Interviewer: The target is a CS domain-containing protein from Brachionus: MEPIRPNYSFEENDKNVTFVLIIDDLKVKRKLSRKFQKYPINARVINQSFEEQSINFTIKSLNNSIVYQFLIKRLPTQIIVEKTKIKYDNNKIELILTKAETETWKPYVEYDFETINLIK

The starting binder is a nanobody: QVQLQESGGGLVQAGGSLRLSCAASGSDDTFDIMGWYRQAPGKQRELVAHSDEDSDTYYADSVKGRFTISRDNAKNTVYLQMNSLKPEDTAVYYCNAEHFDDNGLRRAYWGQGTQVTVSS

A model of the two together, with the target as the first chain:
């Protein structure tokens, strides 16, 4: 099955960019050992590649076999990879990236982050 | 180092039963998810069943009502009771265990696989 790009929202401050991926019917469970940490129980993470200037997060829904892929081949600026965090909640996944520079990424939202060279 | 060891595979006539076991060593902590995948010749590996640490379960539609997953967290062991076996259940069965770390990144471990063959 061909992957689809999830709907998402974009949030930003001076240090962080957060992509809030909308994954309909995603269910999570709280870890017994870490009370506030949650993980998906009806979907399987099949790719979680975070690099300095690219990301690929891919998750497969177990209920309907839909594969969601959130891929950005070239980020506007570099990220600090080791500070990457993923938060799971019902119906959504937050990808929290730490920018290496304070430059805003807002201009790139219009192009769905697919065509970086057109935005300055 | 985490190691997973499957047991309980073999040859069985259609309509028969088998019980698979998988023991994890090299970790004192329980896993967030333990489960079973299978791969038939010429096919992609597919999820059969998984169980979270609180014993909530998922089953593939093809095995619902025939297979039962269970966990013994004290032994870091997951089981698959396979009843009413069909020739279509013939595959190598792989044990899987997963953690989500403090940053929400998935770590997955796999066993070597155990052959299940169902003769007509």
């Amino acid at each position: 099955m061909e992957p689809i790009r999830p709907n998402y929202s974009f949030e930003e401050n001076d240090k962080n960019v957060t992509f809030v991926l909308i994954i309909d019917d995603l269910k999570v469970k709280r870890k017994l050992s870490r009370k506030f940490q949650k993980y998906p129980i009806n979907a399987r993470v099949i790719n979680q590649s975070f690099e300095e200037q690219s990301i690929n997060f891919t998750i497969k829904s177990l209920n309907n076999s839909i594969v969601y892929q959130f891929l950005i081949k070239r980020l506007p600026t570099q990220i600090i990879v080791e500070k990457t965090k993923i938060k799971y909640d019902n119906n959504k996944i937050e990808l929290i990236l730490t920018k290496a520079e304070t430059e805003t990424w807002k201009p790139y939202v219009e192009y769905d982050f697919e065509t970086i060279n057109l935005i300055k | 180092q985490v190691q997973l060891q499957e047991s309980g595979g073999g040859l069985v006539q259609a309509g028969g039963s088998l019980r698979l076991s998988c023991a994890a060593s090299g970790s004192d902590d329980t896993f967030d998810i333990m489960g079973w995948y299978r791969q038939a010749p010429g096919k992609q590996r597919e999820l059969v069943a998984h169980s979270d640490e609180d014993s909530d379960t998922y089953y593939a539609d093809s095995v619902k009502g025939r297979f039962t997953i269970s966990r013994d967290n004290a032994k870091n062991t997951v089981y698959l009771q396979m009843n009413s076996l069909k020739p279509e259940d013939t595959a190598v069965y792989y044990c899987n265990a997963e953690h989500f770390d403090d940053n929400g990144l998935r770590r997955a471990y796999w066993g070597q696989g155990t052959q299940v063959t169902v003769s007509s």

Where do they meet?

Designer: Numbering sequentially along each chain, CDR1 and CDR2 face the target's Lys29, Lys31 and Tyr39, while CDR3 reaches Val45, Gln48, Ile86 and Tyr88. All structures and effects here come from a computer model's assessment of the interface, not from measurement. Each variant is compared with its parent, the best design so far.

Interviewer: Take D56H/D102N. The binder's Asp56 and Asp102 form salt bridges with the target's Lys29 and Arg34, respectively.

Designer: The prediction puts it level, so the parent stays. His56 only grazes Lys29, and Asn102 hydrogen-bonds to Arg34. Neither salt bridge seems essential.

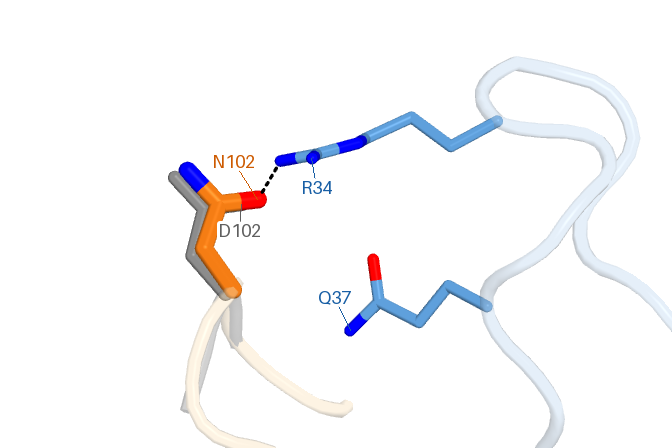
D102N near the target's Arg34 and Gln37, with the old side chain gray, the new one orange and target residues blue. These views use one predicted model apiece and draw its polar contacts as dashes; the text follows the consensus of the predictions, so the two can differ.

Interviewer: And D56Y/D102Y, replacing the same two aspartates?

Designer: This comes out ahead and becomes the parent. Tyr56 packs against the target's Ile41 and Asn42, while Tyr102 hardly reaches Arg34 and Gln37. The binder's Ser55 gains a hydrogen bond to Lys29, and its Tyr58 loses one to the target's Leu62 backbone. The new ring packing plausibly helps, but neither mutation is tested alone.

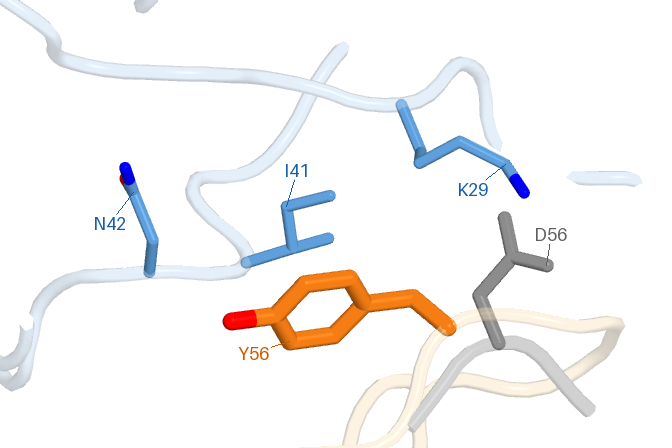
D56Y with the target's Lys29, Ile41 and Asn42.

Interviewer: In CDR1, Asp32 rests against the target's Lys31 and Tyr39 and forms a salt bridge with that lysine. What does D32N do?

Designer: It comes out ahead in the prediction and is carried forward. Asn32 keeps only Tyr39, and the binder's Phe100 loses a backbone bond to Lys31. However, the binder's Thr30 now hydrogen-bonds to Lys31 through side chain and backbone, and its Asp29 bonds to the target's Ser33. Removing the charge may let the loop settle better.

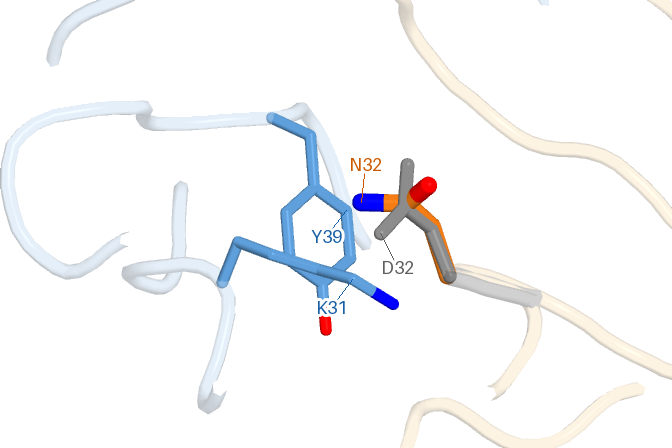
D32N with the target's Lys31 and Tyr39.

Interviewer: What about E53D? In CDR2, Glu53 packs against the target's Lys31 and Leu32, pairs with the lysine's charge, and hydrogen-bonds to Tyr39 and the Leu32 backbone.

Designer: That one falls behind. Asp53 just brushes Lys31 and Tyr39, and neighbouring bonds from the binder's Thr30 and Ser55 go too. The charge is the same, but one carbon less probably leaves it short of its partners.

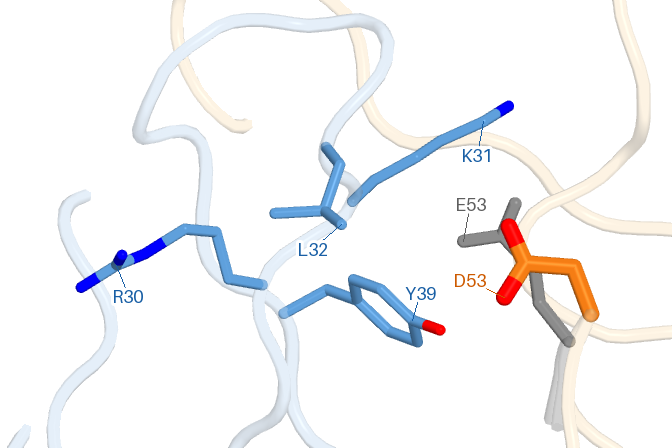
E53D with the target's Lys31, Leu32 and Tyr39.

Interviewer: How does R106Q fare? Arg106 in CDR3 lies against the target's Val45, hydrogen-bonds to its backbone, and uses its own backbone to bond to Gln48.

Designer: It ties, and is not kept. Gln106 loses the bond to Val45 but retains the packing and the Gln48 bond, so positive charge appears dispensable here.

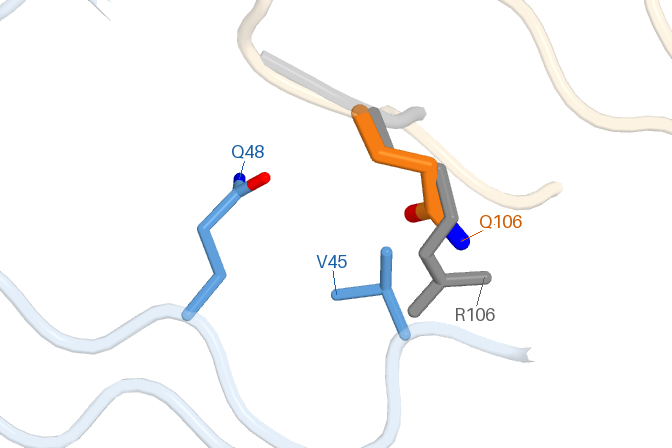
R106Q with the target's Val45 and Gln48.

Interviewer: And G104A/R106D? Alongside that arginine, it changes Gly104, which lightly touches the target's Ile86 and Tyr88.

Designer: It comes out far behind, and the model cannot place the binder reliably. Alanine may crowd a spot suited to glycine, or aspartate may sit badly against the nonpolar Val45. The pair leaves that unresolved.

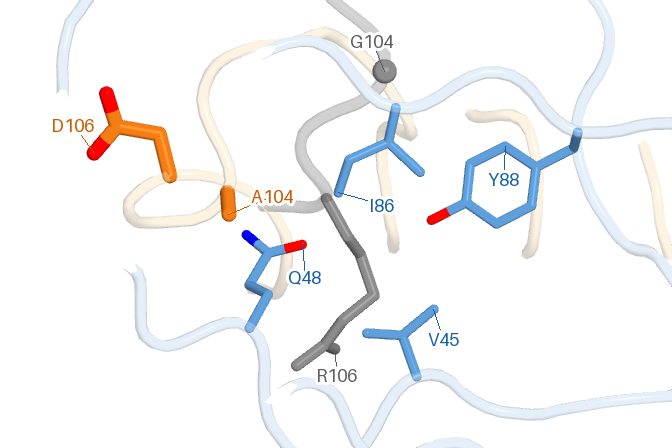
G104A/R106D laid onto the parent's pose, with the target's Val45, Gln48, Ile86 and Tyr88.

Interviewer: Consider D52Y/L105M. Asp52 has a salt bridge to the target's Lys29 and packs against Tyr39, while Leu105 contacts the target's Gln48 and Ile86.

Designer: The parent stays ahead. Tyr52 trades the salt bridge for packing and a hydrogen bond at the target's Ile41, and Met105 additionally reaches its Phe50 and Thr84. The binder's Asp29 and Thr30 lose their hydrogen bonds. Those losses may outweigh the extra packing.

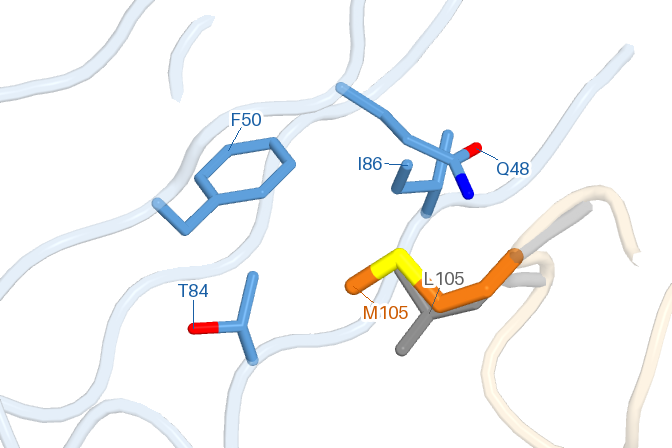
L105M with the target's Gln48, Phe50, Thr84 and Ile86.

Interviewer: What happens with D29R/N103D? The binder's Asp29 bonds to the target's Ser33. Its Asn103 packs against the target's Lys85 and pairs backbone to backbone with Ile86.

Designer: The prediction puts it behind. Arg29 finds no stable partner, and Asp103 keeps the backbone bond but leaves Lys85, despite their opposite charges. The binder's Glu53 also loses Leu32. An arginine may be unwelcome near this basic loop, though either mutation could be responsible.

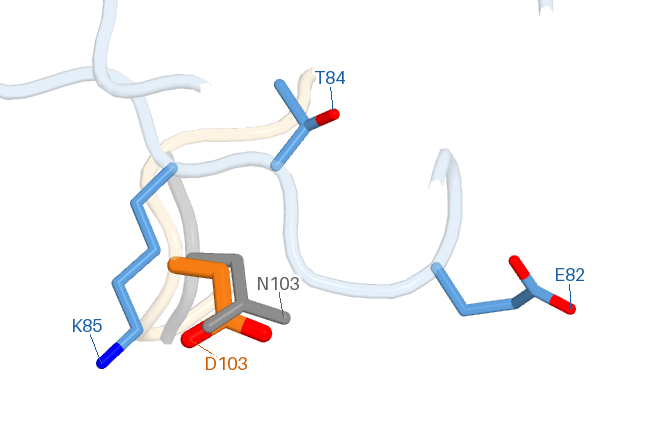
N103D with the target's Glu82, Thr84 and Lys85.

Interviewer: And D52Y alone, replacing the aspartate that pairs with Lys29?

Designer: It comes out behind as well. Tyr52 again contacts Tyr39 and Ile41, while the binder's Asp29 and Thr30 lose hydrogen bonds and its Ile33 leaves Tyr39. This mutation could thus account for the earlier pair's setback, probably by removing the salt bridge and disturbing CDR1.

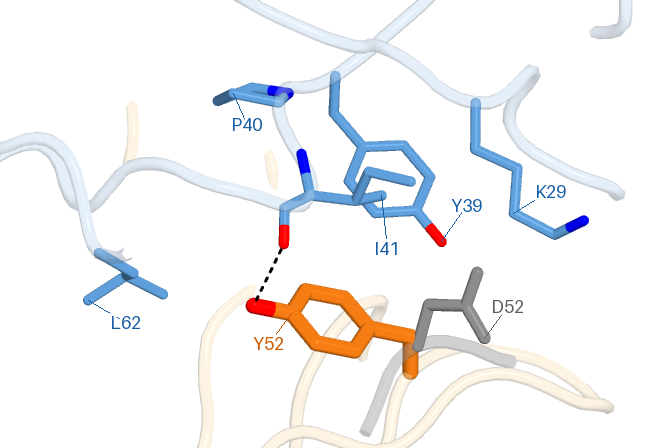
D52Y with the target's Lys29, Tyr39 and Ile41.

Interviewer: What about D52R at the same position?

Designer: It lands far behind, with no trustworthy placement. A long, positive side chain facing Lys29 probably brings both repulsion and crowding.

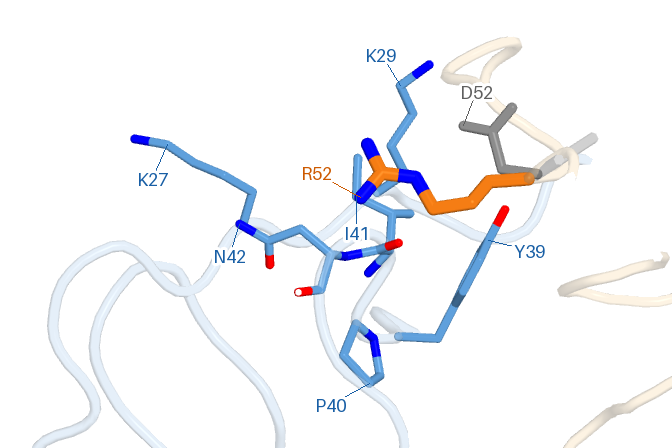
D52R laid onto the parent's pose, with the target's Lys29, Tyr39 and Ile41.

Interviewer: Take F100Y. Phe100 nestles among the target's Tyr39, Pro40, Val45 and Tyr88, and its backbone bonds to Gln37.

Designer: It draws level, so phenylalanine stays. Tyr100 keeps the packing except at Val45, and its backbone bonds to the target's Arg34 instead. Either aromatic ring seems to serve.

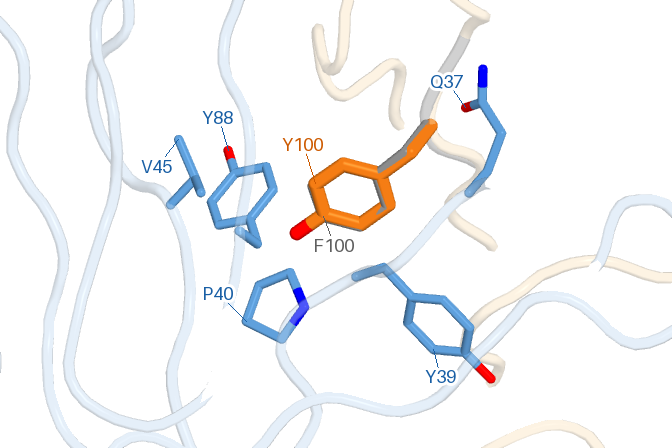
F100Y with the target's Gln37, Tyr39, Pro40, Val45 and Tyr88.

Interviewer: And D54Y? In the parent, Asp54 scarcely touches the target's Lys29.

Designer: This variant comes out behind. Tyr54 packs against the target's Lys29, Arg30 and Leu32 and bonds to the Arg30 backbone. Yet the binder's Asp52 and Ser55 both lose their bonds to Lys29, suggesting that the ring disrupts more useful contacts than it makes.

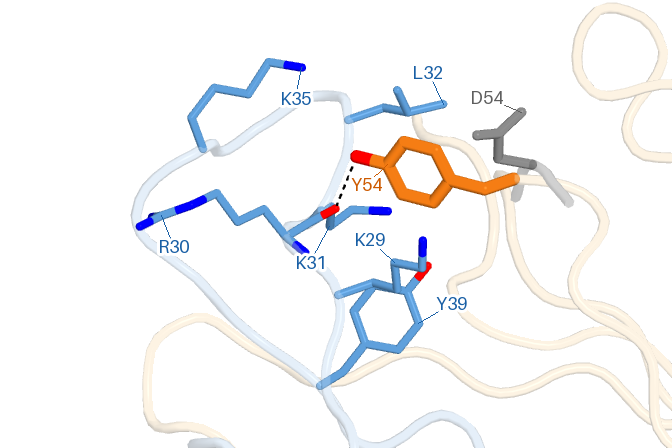
D54Y with the target's Lys29, Arg30 and Leu32.

Interviewer: How about D29P/D52E, changing the binder aspartates that meet the target's Ser33 and Lys29?

Designer: It trails far behind in the prediction. Glu52 keeps the salt bridge and Tyr39 contact and adds Ile41, but Pro29 has no lasting contact, and Thr30 loses Lys31. Proline may distort CDR1, or glutamate may be too long. Keeping the salt bridge is evidently not enough.

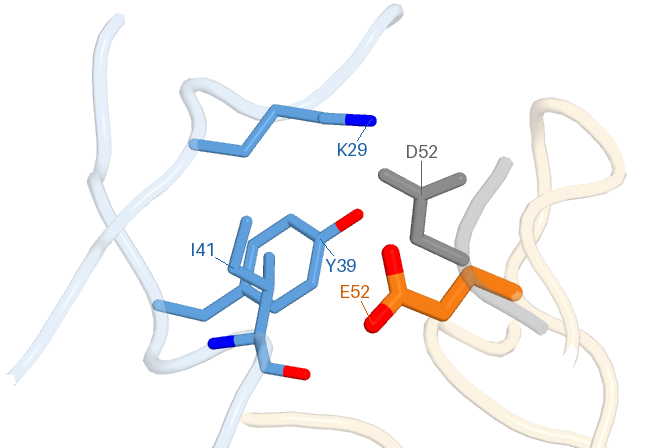
D52E with the target's Lys29, Tyr39 and Ile41.

Interviewer: And D52M/N103K? That changes Asp52, at Lys29 and Tyr39, and Asn103, at Lys85 and Ile86.

Designer: It also comes out far behind. Met52 touches only Ile41, while Lys103 keeps the old contacts and adds a bond to the target's Glu82 backbone. The binder's framework residues Tyr37 and Leu47 lose the target's Arg44 and Leu62. Losing Asp52 is a likely cause, though Lys103 may contribute.

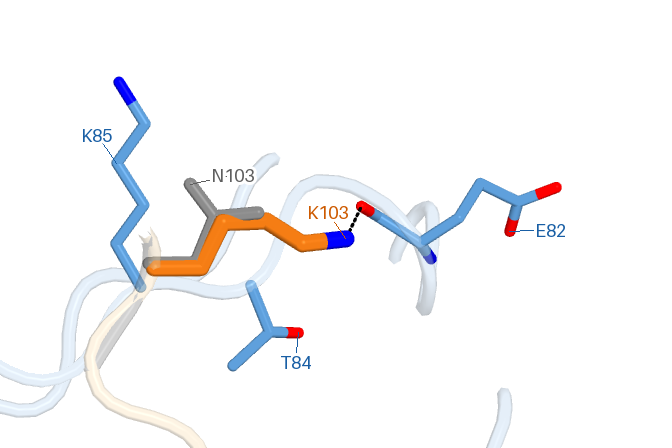
N103K with the target's Glu82, Thr84 and Lys85.

Interviewer: What of Y58G/G104P? The binder's Tyr58 packs against the target's Leu62, and Gly104 skims Ile86 and Tyr88.

Designer: The prediction puts it far behind and yields no dependable arrangement. Glycine removes a packing ring, and proline constrains CDR3 beside its backbone pairing with Ile86. Either could be the cause.

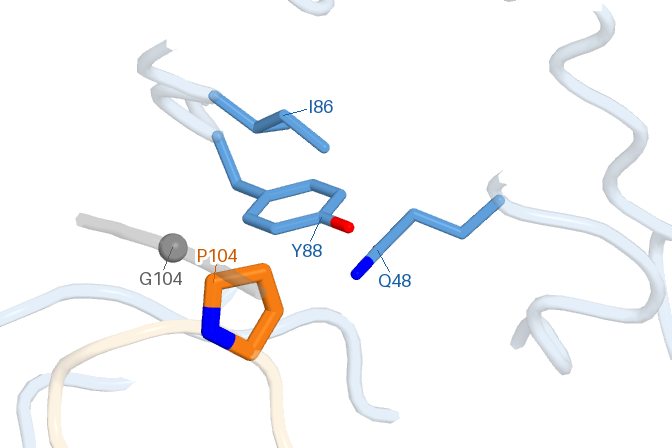
G104P with the target's Gln48, Ile86 and Tyr88.

Interviewer: And N32V, where the binder's Asn32 rests against the target's Tyr39?

Designer: It comes out behind. Val32 packs against Tyr39 and Lys31, but Thr30 and Glu53 lose their bonds to that lysine. Like the original aspartate, valine contacts Lys31 directly, so asparagine may do better by leaving it to those neighbours.

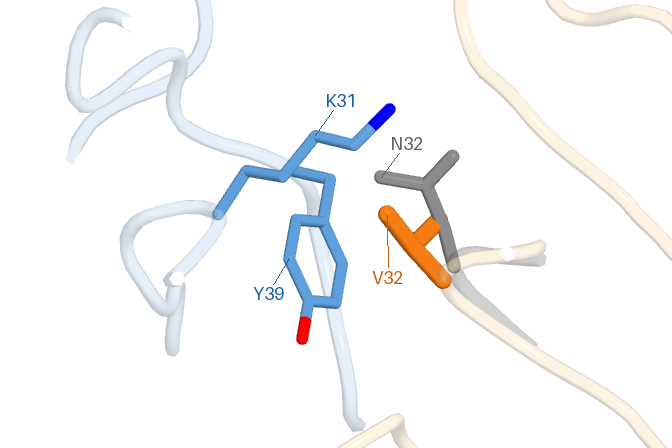
N32V with the target's Lys31 and Tyr39.

Interviewer: Which design is best overall?

Designer: D32N/D56Y/D102Y, which comes out far ahead of the start with a confidently predicted interface: QVQLQESGGGLVQAGGSLRLSCAASGSDDTFNIMGWYRQAPGKQRELVAHSDEDSYTYYADSVKGRFTISRDNAKNTVYLQMNSLKPEDTAVYYCNAEHFDYNGLRRAYWGQGTQVTVSS

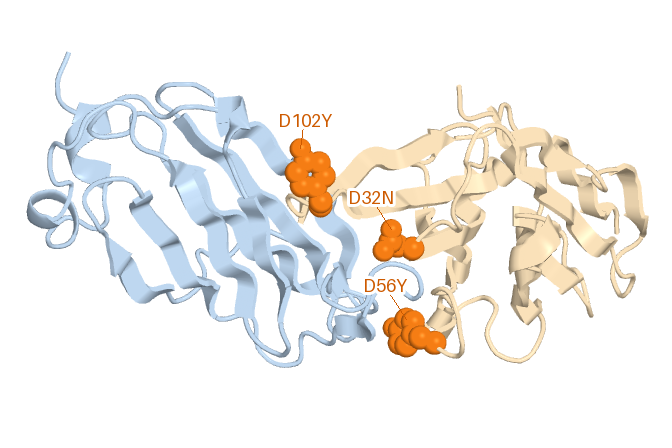
The final complex, target pale blue and binder pale orange, with side chains that differ from the start as orange spheres.

Interviewer: So what does this target want from a binder?

Designer: The predictions favor acids of the right length at its lysines: Asp52 for Lys29 and Glu53 for Lys31, supported by Ser55 and Thr30. They favor neutral, polar Asn32 against the target's Tyr39, an aromatic ring at binder position 100, and the Tyr56/Tyr102 pair, of which Tyr56 does the packing. Glutamine can replace Arg106.

They disfavor shortening Glu53, valine at 32, and tyrosine at 54. Every variant replacing Asp52 falls behind. Asp29, Tyr58, Asn103 and Gly104 are safest left alone, though they change only in pairs. Above all, avoid adding contacts at the expense of the hydrogen bonds and salt bridges around the target's Lys29 and Lys31.